The target was a bacterial VapC family toxin, from a type II toxin-antitoxin system. Its site combined hydrophobic and polar side chains on helices with a neighboring charged loop.

Target sequence: MYLLDTNIISELRKRDRANPGVTRFFRQIAEEEVITYLSVITIGELRRGVDIIQYRGDVTQAKSLETWLQIIIDRYAENILDFGREEAQIWGRLRVPHPKNALDKQIAATALIYDLTLVTRNIKDFTATGVSLLNPFE

Starting nanobody: QVQLVESGGGLVQPGGSLRLSCAASRSNISDLDVGWYRQAPGKERESVASHTLTGDIEYADSVKGRFTISRDNAKNTVYLQMNSLKPEDTAVYYCTTFDIMKYTRSWGQGTQVTVSS

The predicted pose of the binder on its target:
Amino acid sequence: MYLLDTNIISELRKRDRANPGVTRFFRQIAEEEVITYLSVITIGELRRGVDIIQYRGDVTQAKSLETWLQIIIDRYAENILDFGREEAQIWGRLRVPHPKNALDKQIAATALIYDLTLVTRNIKDFTATGVSLLNPFE
Amino acid sequence: QVQLVESGGGLVQPGGSLRLSCAASRSNISDLDVGWYRQAPGKERESVASHTLTGDIEYADSVKGRFTISRDNAKNTVYLQMNSLKPEDTAVYYCTTFDIMKYTRSWGQGTQVTVSS
């Protein structure tokens, strides 16, 4: 079972024009009926992305991204994983001795709690966390 | 599996108009991206128009300002209004859908459009 990082969801927005490795990944998980999850932190990052574009005044793009975010929330509704007290304990441990990448480490804590493979382009940001990783871009 | 059936193709003179329809069944198009592709003899199938779930509409440069894609979710139908038709628009036109969650693209059988004097 997989936990999808923000960059995978952003690539999914391209549909079948996405990176060929990402396209193969999504075809495979659809054919095999593999369960996929999102972190609530990823929902927050997607909301931040929409609101930055709105703040810059690109109303058309902000509307498109808003609609995309609602599609993701609706389609993953049952599989959006909350960040609770158990994840918070792991998250605290992951930031010692190195506090960098705090948001990425929240997503890693969720993956560790649920024993999920984290799917991401940014393997290097997660290697010290002990989370199982997959980079479909490669 | 969504099933797609195109209609409204035919023979038309240059400068004329046609409206293509695509009736969908076995799935609701409200859950799908929709679009039109075309394939001229000896050429690769090419995108003509797309209408995503996010409300984005895109056209090929060769048809901008002449073609309009629309959908009617209540009728489960996709449309392509084609105005100011040119001989270069002669092709088989295919309705297509994409299900983002199942990562599945479906195609209709195609309808012939011929623009000739």

Residues are numbered sequentially along each chain, not by an antibody scheme. All structures and binding outcomes here came from computation rather than experiment. Each candidate was made from, and compared with, the best design so far, called the template. Every change was to the binder.

In silico, F98->A/M101->E lowered affinity for the target sharply. In the binder's CDR3, F98 had rested against target R15 and D16, and M101 against target R75. The candidate had no dependable pose. Glutamate might seem a natural partner for arginine, but an arginine also offers a hydrocarbon stem, and losing nonpolar surface at both positions may have outweighed any charge attraction.

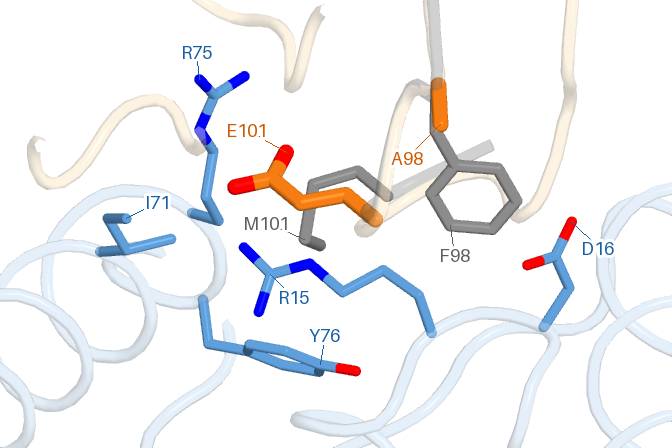
F98->A/M101->E laid onto the template's pose near target R15, D16 and R75, with old side chains gray, new ones orange and target residues blue. Throughout, dashed lines are the polar contacts of just the one model drawn; some don't hold up in repeat predictions, and the text doesn't count them.

For D31->G/L53->M, the predicted consequence for complex formation was essentially none, and the template stayed. In CDR1, D31 had lacked a steady contact, and glycine only grazed target I71 and R75. In CDR2, M53 kept leucine's contact with target I71 and also reached W68. Elsewhere, gains such as a salt bridge from binder D99 to target R75 came with losses, including F98's packing and binder D56's hydrogen bond to target S64.

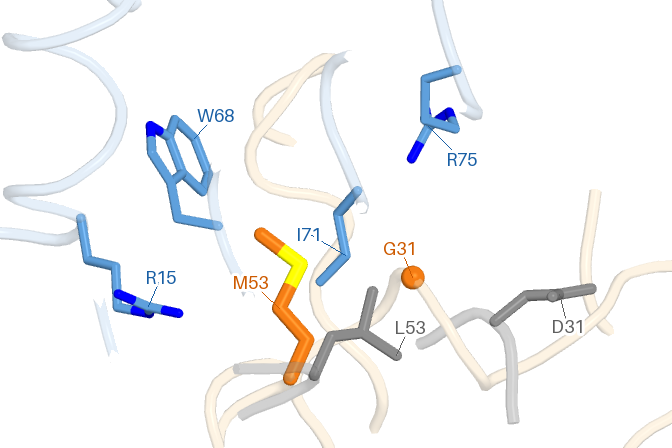
D31->G/L53->M beside target W68, I71 and R75.

Taken as a pair, D33->Q/R105->K appeared in the model to disfavor binding strongly. Binder D33 in CDR1 had formed a salt bridge with target R15, and binder R105 in CDR3 another with target D16. No reliable pose remained. Glutamine removed a charge, while lysine kept one but lacked arginine's broad hydrogen-bonding head, so either could have loosened the hold on the loop.

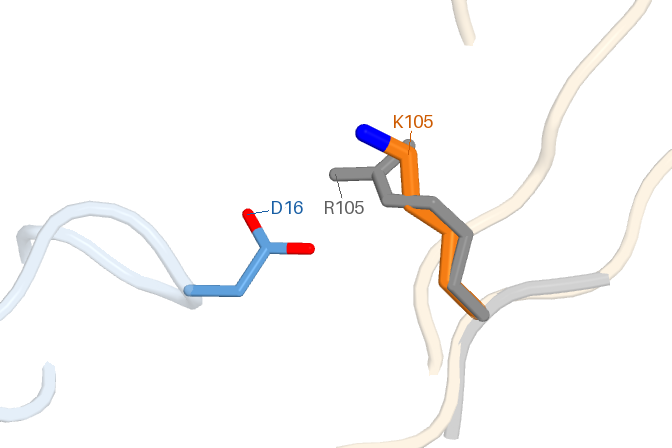
R105->K laid onto the template's pose beside target D16.

Between the template and the L53->D/T54->S candidate, the better predicted binder was the template, by a wide margin. L53 had lain against target I71, and its CDR2 neighbor T54 against target T67 and W68. The model could not place the candidate with confidence. Putting a charge beside isoleucine and removing threonine's methyl group plausibly made this loop a poorer match for the helix.

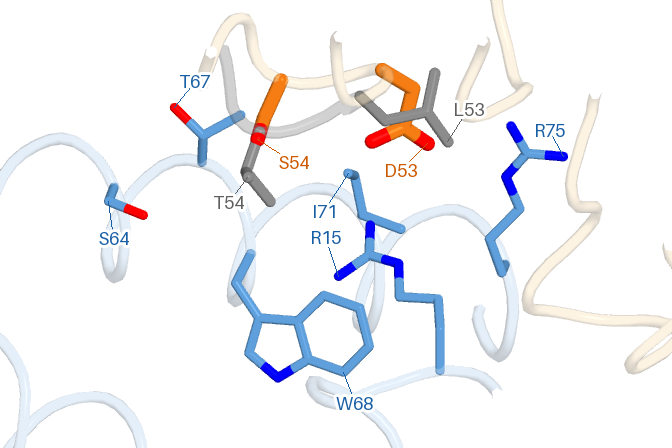
L53->D/T54->S laid onto the template's pose near target T67, W68 and I71.

Carrying L53->M/F98->V, the binder was expected to bind far worse than the template. The contacts of L53 with target I71 and of F98 with target R15 and D16 gave way to an uncertain pose. Because M53 had been tolerated alongside G31, suspicion fell on valine, which may have been too short to cover R15, although it was not tested alone.

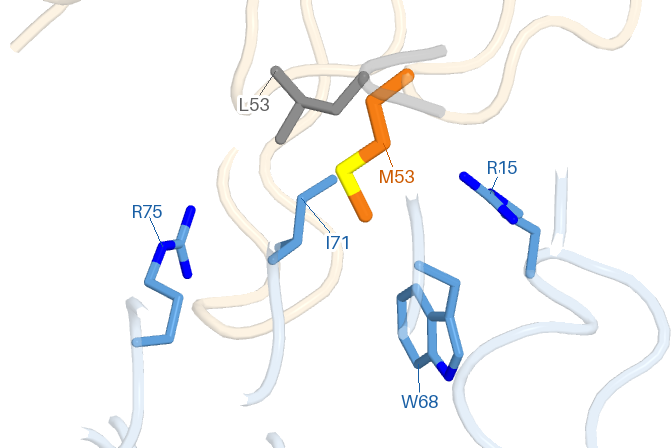
L53->M near target W68 and I71.

By computation, T54->S/D56->Q lowered affinity. T54 had touched target T67 and W68, while D56, also in CDR2, had made a salt bridge with target R13 and a hydrogen bond to S64. The candidate's placement was unreliable. Even conservative-looking changes remove something, here a methyl group and a charge, and either might have mattered.

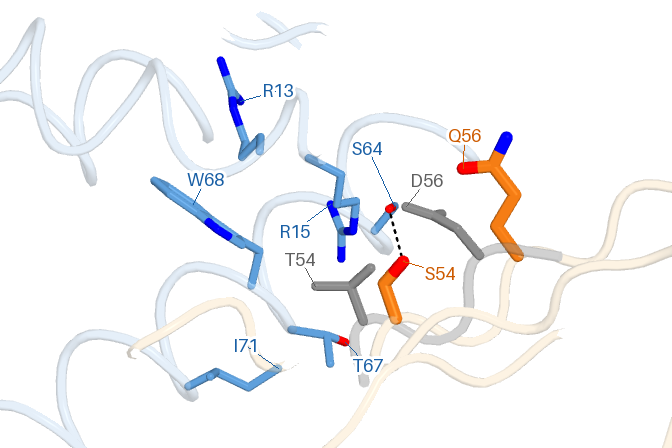
T54->S/D56->Q near target R13, S64, T67 and W68.

The modelled effect of D33->W/R105->H on complex formation was a large loss. The salt bridges to target R15 and D16 were again given up, and no convincing pose emerged. Tryptophan can stack on arginine and histidine can hydrogen-bond to aspartate, but together they apparently could not replace the charged pairs.

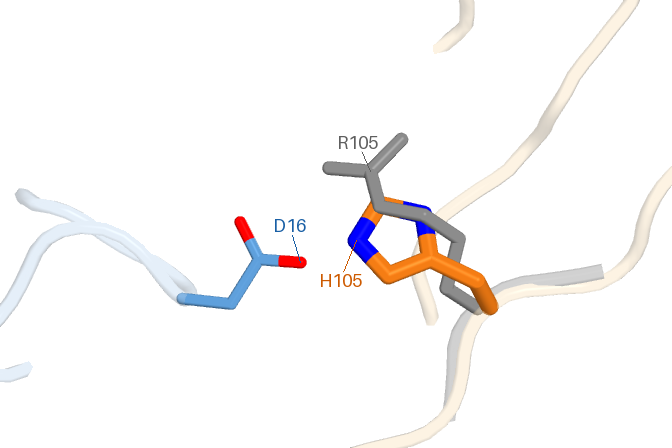
R105->H laid onto the template's pose beside target D16.

Taken together, T52->Y/L53->I appeared in the model to favor binding, and this candidate became the template. In CDR2, T52 had only brushed target R15, whereas the longer tyrosine made a hydrogen bond to target R17. I53 preserved the hydrophobic contact with target I71. Tyrosine's reach offered a plausible explanation, but isoleucine's branched shape could also have contributed.

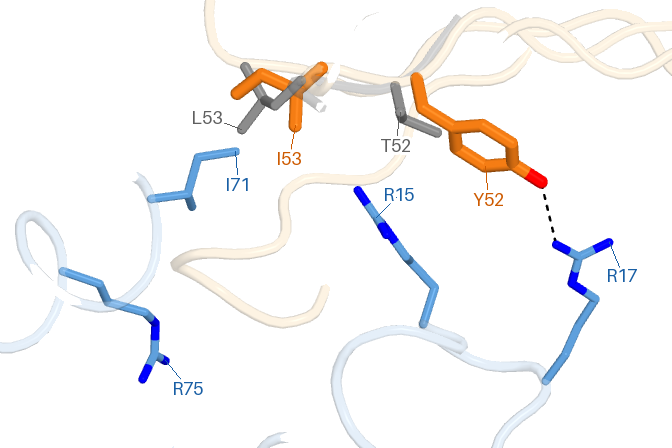
T52->Y/L53->I near target R15, R17 and I71.

Of the new template and the D56->N/I100->T candidate, the template was predicted to bind much better. D56 had hydrogen-bonded to target S64, and I100 in CDR3 had nestled against target L12, R15 and W68. The candidate had no trustworthy pose. Asparagine could in principle still bond to serine, whereas threonine put a hydroxyl into largely nonpolar surroundings, making it the likelier, though unproven, cause.

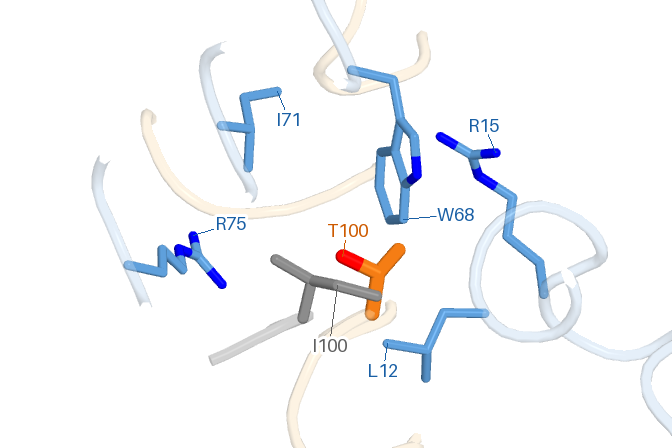
I100->T near target L12, R15 and W68.

With F98->V/K102->I, the binder was expected to bind much more weakly than the template. F98 had covered target R15 and D16, while K102 in CDR3 had scarcely reached target A30. No clear pose was found. Valine at 98 had now accompanied a large loss with different partners, strengthening the inference that it fitted poorly.

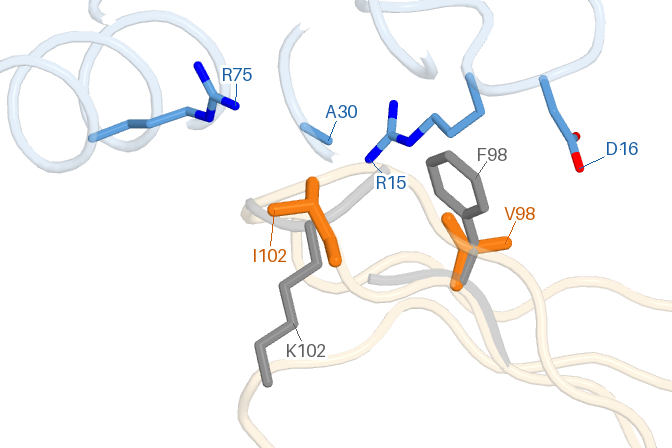
F98->V/K102->I laid onto the template's pose near target R15, D16 and A30.

In silico, F98->R/I100->R reduced affinity severely. Both original side chains had leaned on target R15, with F98 also meeting D16 and I100 meeting L12 and W68. The candidate could not be positioned reliably. Crowding positive charges around a target arginine, at the expense of hydrophobic surface, was probably unfavorable.

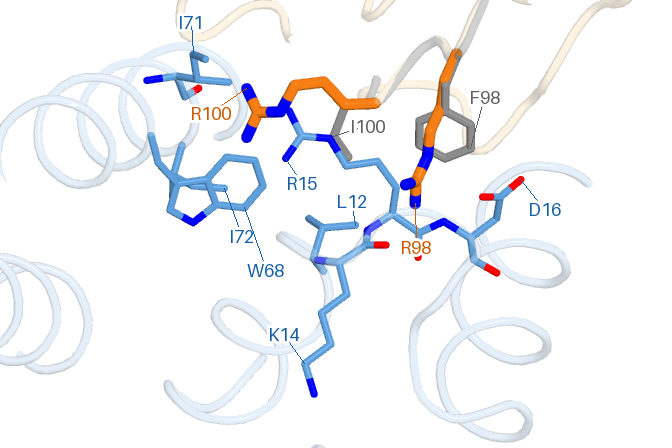
F98->R/I100->R laid onto the template's pose near target L12, R15, D16 and W68.

For I100->D/R105->G, the computed consequence was a steep loss in binding. I100's packing against target L12, R15 and W68 and R105's salt bridge to target D16 were both sacrificed, leaving the pose in doubt. Aspartate might have paired with R15, but burying it near leucine and tryptophan would be costly, and glycine offered D16 no side chain.

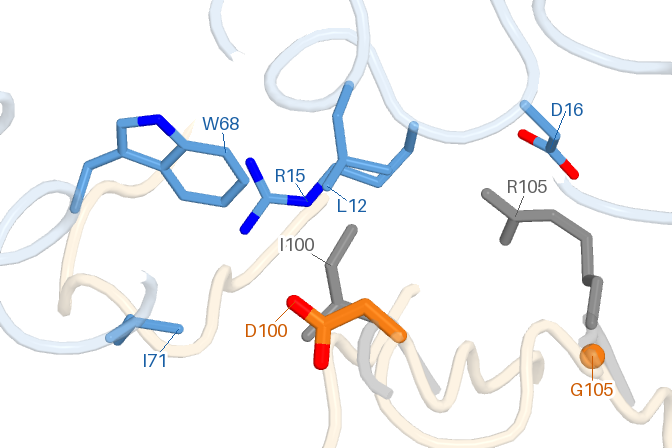
I100->D/R105->G laid onto the template's pose near target L12, R15, D16 and W68.

In combination, S30->G/M101->F appeared to favor binding in the prediction, and the candidate became the template. Neither serine nor glycine at CDR1 position 30 held a steady contact. M101 had lain against target R75 and hydrogen-bonded to it through the backbone, whereas F101 spread across target L12, I71, I72 and R75 without that bond. The ring likely filled a hydrophobic patch between helices, though an indirect effect of glycine could not be excluded. Binder K102 also settled against target A30, while the links from binder Y52 and E58 to target R17, and from F98 to D16, were lost.

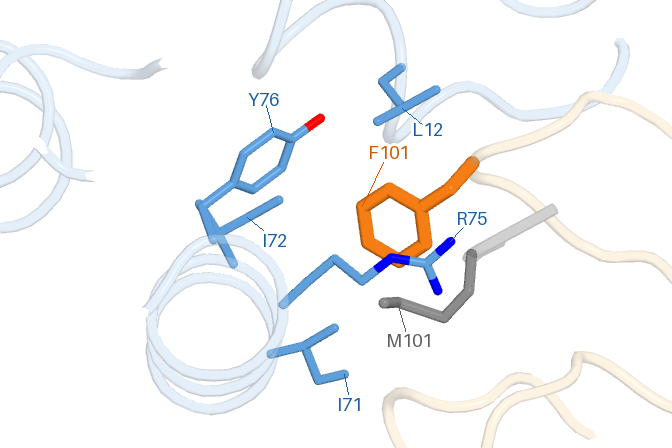
M101->F among target L12, I71, I72, R75 and Y76.

Between the template and the F98->L/Y103->L candidate, the better predicted binder was the candidate, which was carried forward. L98 kept phenylalanine's contact with target R15, showing that a ring was not required there. In CDR3, Y103 had hydrogen-bonded to the backbone of target L12 and R15, and had touched those residues along with A18, T23 and F26. Leucine gave up those bonds and the A18 contact but retained the other packing and a backbone hydrogen bond to target R27. The contacts alone did not explain the gain, though a smaller nonpolar side chain may have fitted with less strain.

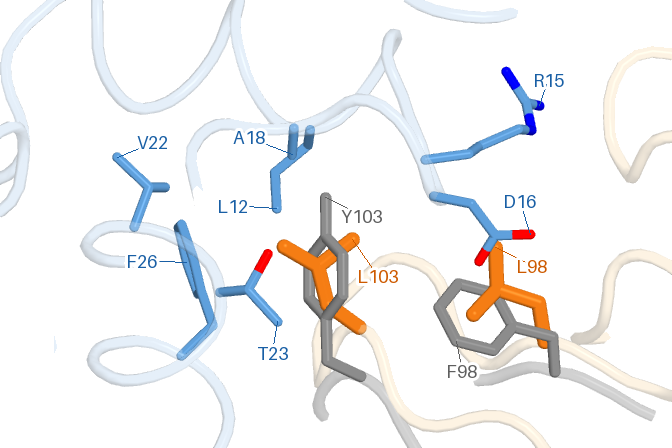
F98->L/Y103->L near target L12, R15, T23 and F26.

Carrying Y52->W/F101->L, the binder was predicted to bind far worse than the template. By this stage Y52 lay against target R15, and F101 reached target Y76 as well as L12, I71, I72 and R75. The candidate's pose was uncertain. Leucine may have underfilled that broad patch, or tryptophan may have been too bulky beside R15.

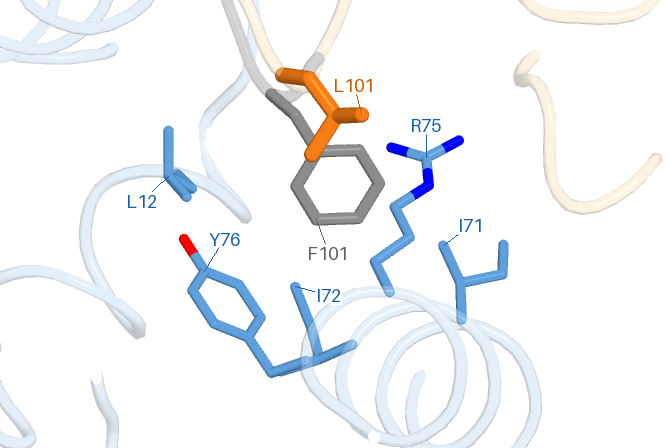
F101->L among target L12, I71, I72, R75 and Y76.

In the model, I53->Y/L98->R lowered affinity greatly, although a pose was retained. Y53 added target W68 to isoleucine's contact with I71, and R98 kept leucine's contact with target R15 while forming a salt bridge to D16. However, binder D33 lost both its packing and its salt bridge with R15, which instead bonded to binder T54 and D56, and T54 left target T67. The new contacts seemed to come at the price of a better arrangement around R15.

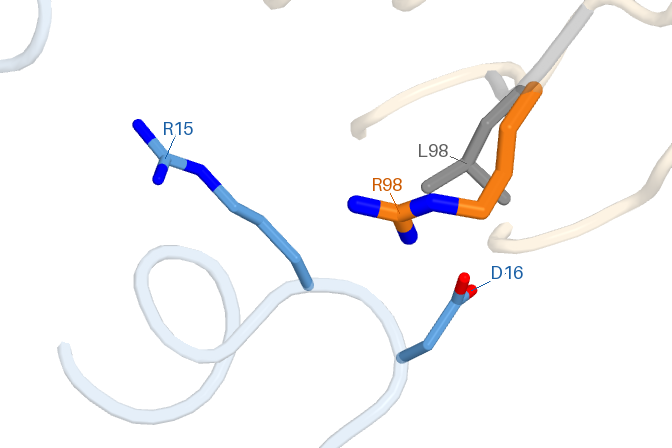
L98->R beside target R15 and D16.

The predicted result of I100->E/R105->S was a major loss in complex formation. I100 had been resting on target R15, and R105 pairing with target D16, but the candidate had no secure pose. Like aspartate before it, glutamate offered R15 an opposite charge without any evident rescue, although the simultaneous removal of R105 again obscured the cause.

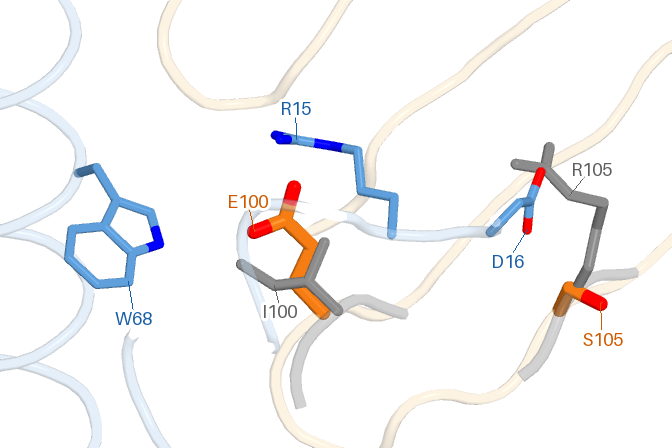
I100->E/R105->S laid onto the template's pose near target R15, D16 and W68.

Taken jointly, Y52->F/F101->G appeared in the computation to disfavor binding heavily, with no well-defined pose. Phenylalanine kept the ring that had met target R15 and removed only a hydroxyl. Glycine removed the entire side chain that had covered target L12, I71, I72, R75 and Y76, and also made CDR3 more flexible, so it was the more probable cause.

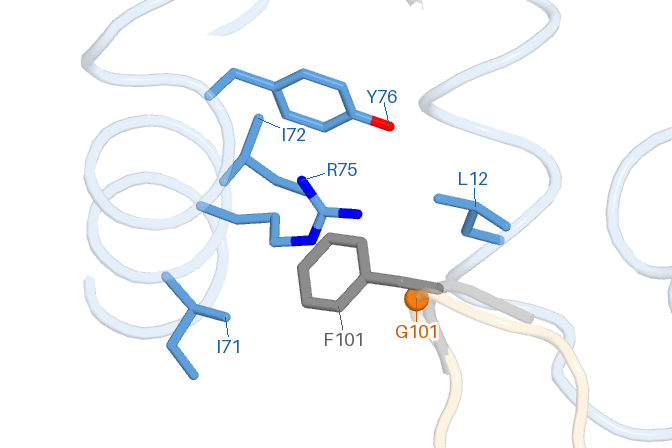
F101->G laid onto the template's pose near target L12, I71, I72, R75 and Y76.

The best design overall carried S30->G/T52->Y/L53->I/F98->L/M101->F/Y103->L. It was predicted to bind far better than the starting nanobody, with a confidently modelled interface.

Final nanobody: QVQLVESGGGLVQPGGSLRLSCAASRSNIGDLDVGWYRQAPGKERESVASHYITGDIEYADSVKGRFTISRDNAKNTVYLQMNSLKPEDTAVYYCTTLDIFKLTRSWGQGTQVTVSS

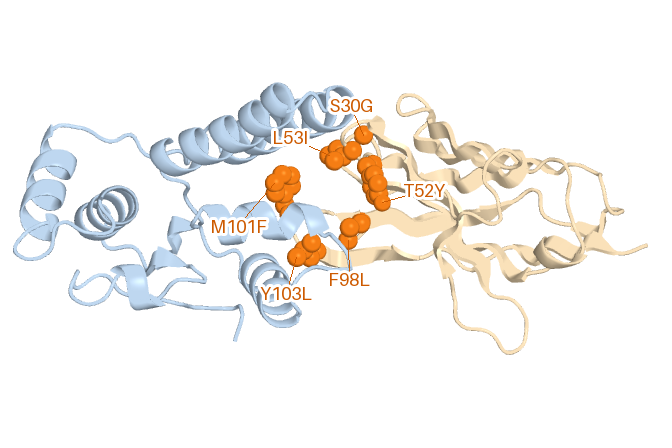
The whole final complex, with the target pale blue, the binder pale orange and side chains that differ from the start as orange spheres.

The predictions favored a binder that enclosed target R15, with aspartate at binder position 33 pairing with its charge and Y52, L98, I100 and L103 packing around it. Target D16 was met by a salt bridge from binder R105 and a hydrogen bond from framework Y37. On the helices, the favored choices were phenylalanine at 101 for the patch around target L12, I71, I72, R75 and Y76, and leucine at 103 against target L12, T23 and F26, with binder K102 beside target A30. CDR2 completed the interface with a medium-sized hydrophobic residue at 53 on target I71, threonine at 54 on T67 and W68, and aspartate at 56 bonding to S64.

Since changes always came in pairs, the warnings for individual positions remained inferences. The predictions argued against replacing D33 or R105, trimming T54, neutralizing D56, placing short side chains at 98 or 101, and putting polar residues at 100 or charges at 53, 98 or 101. They favored keeping the existing salt bridges to the target's loop and surrounding them with well-fitted hydrophobic side chains.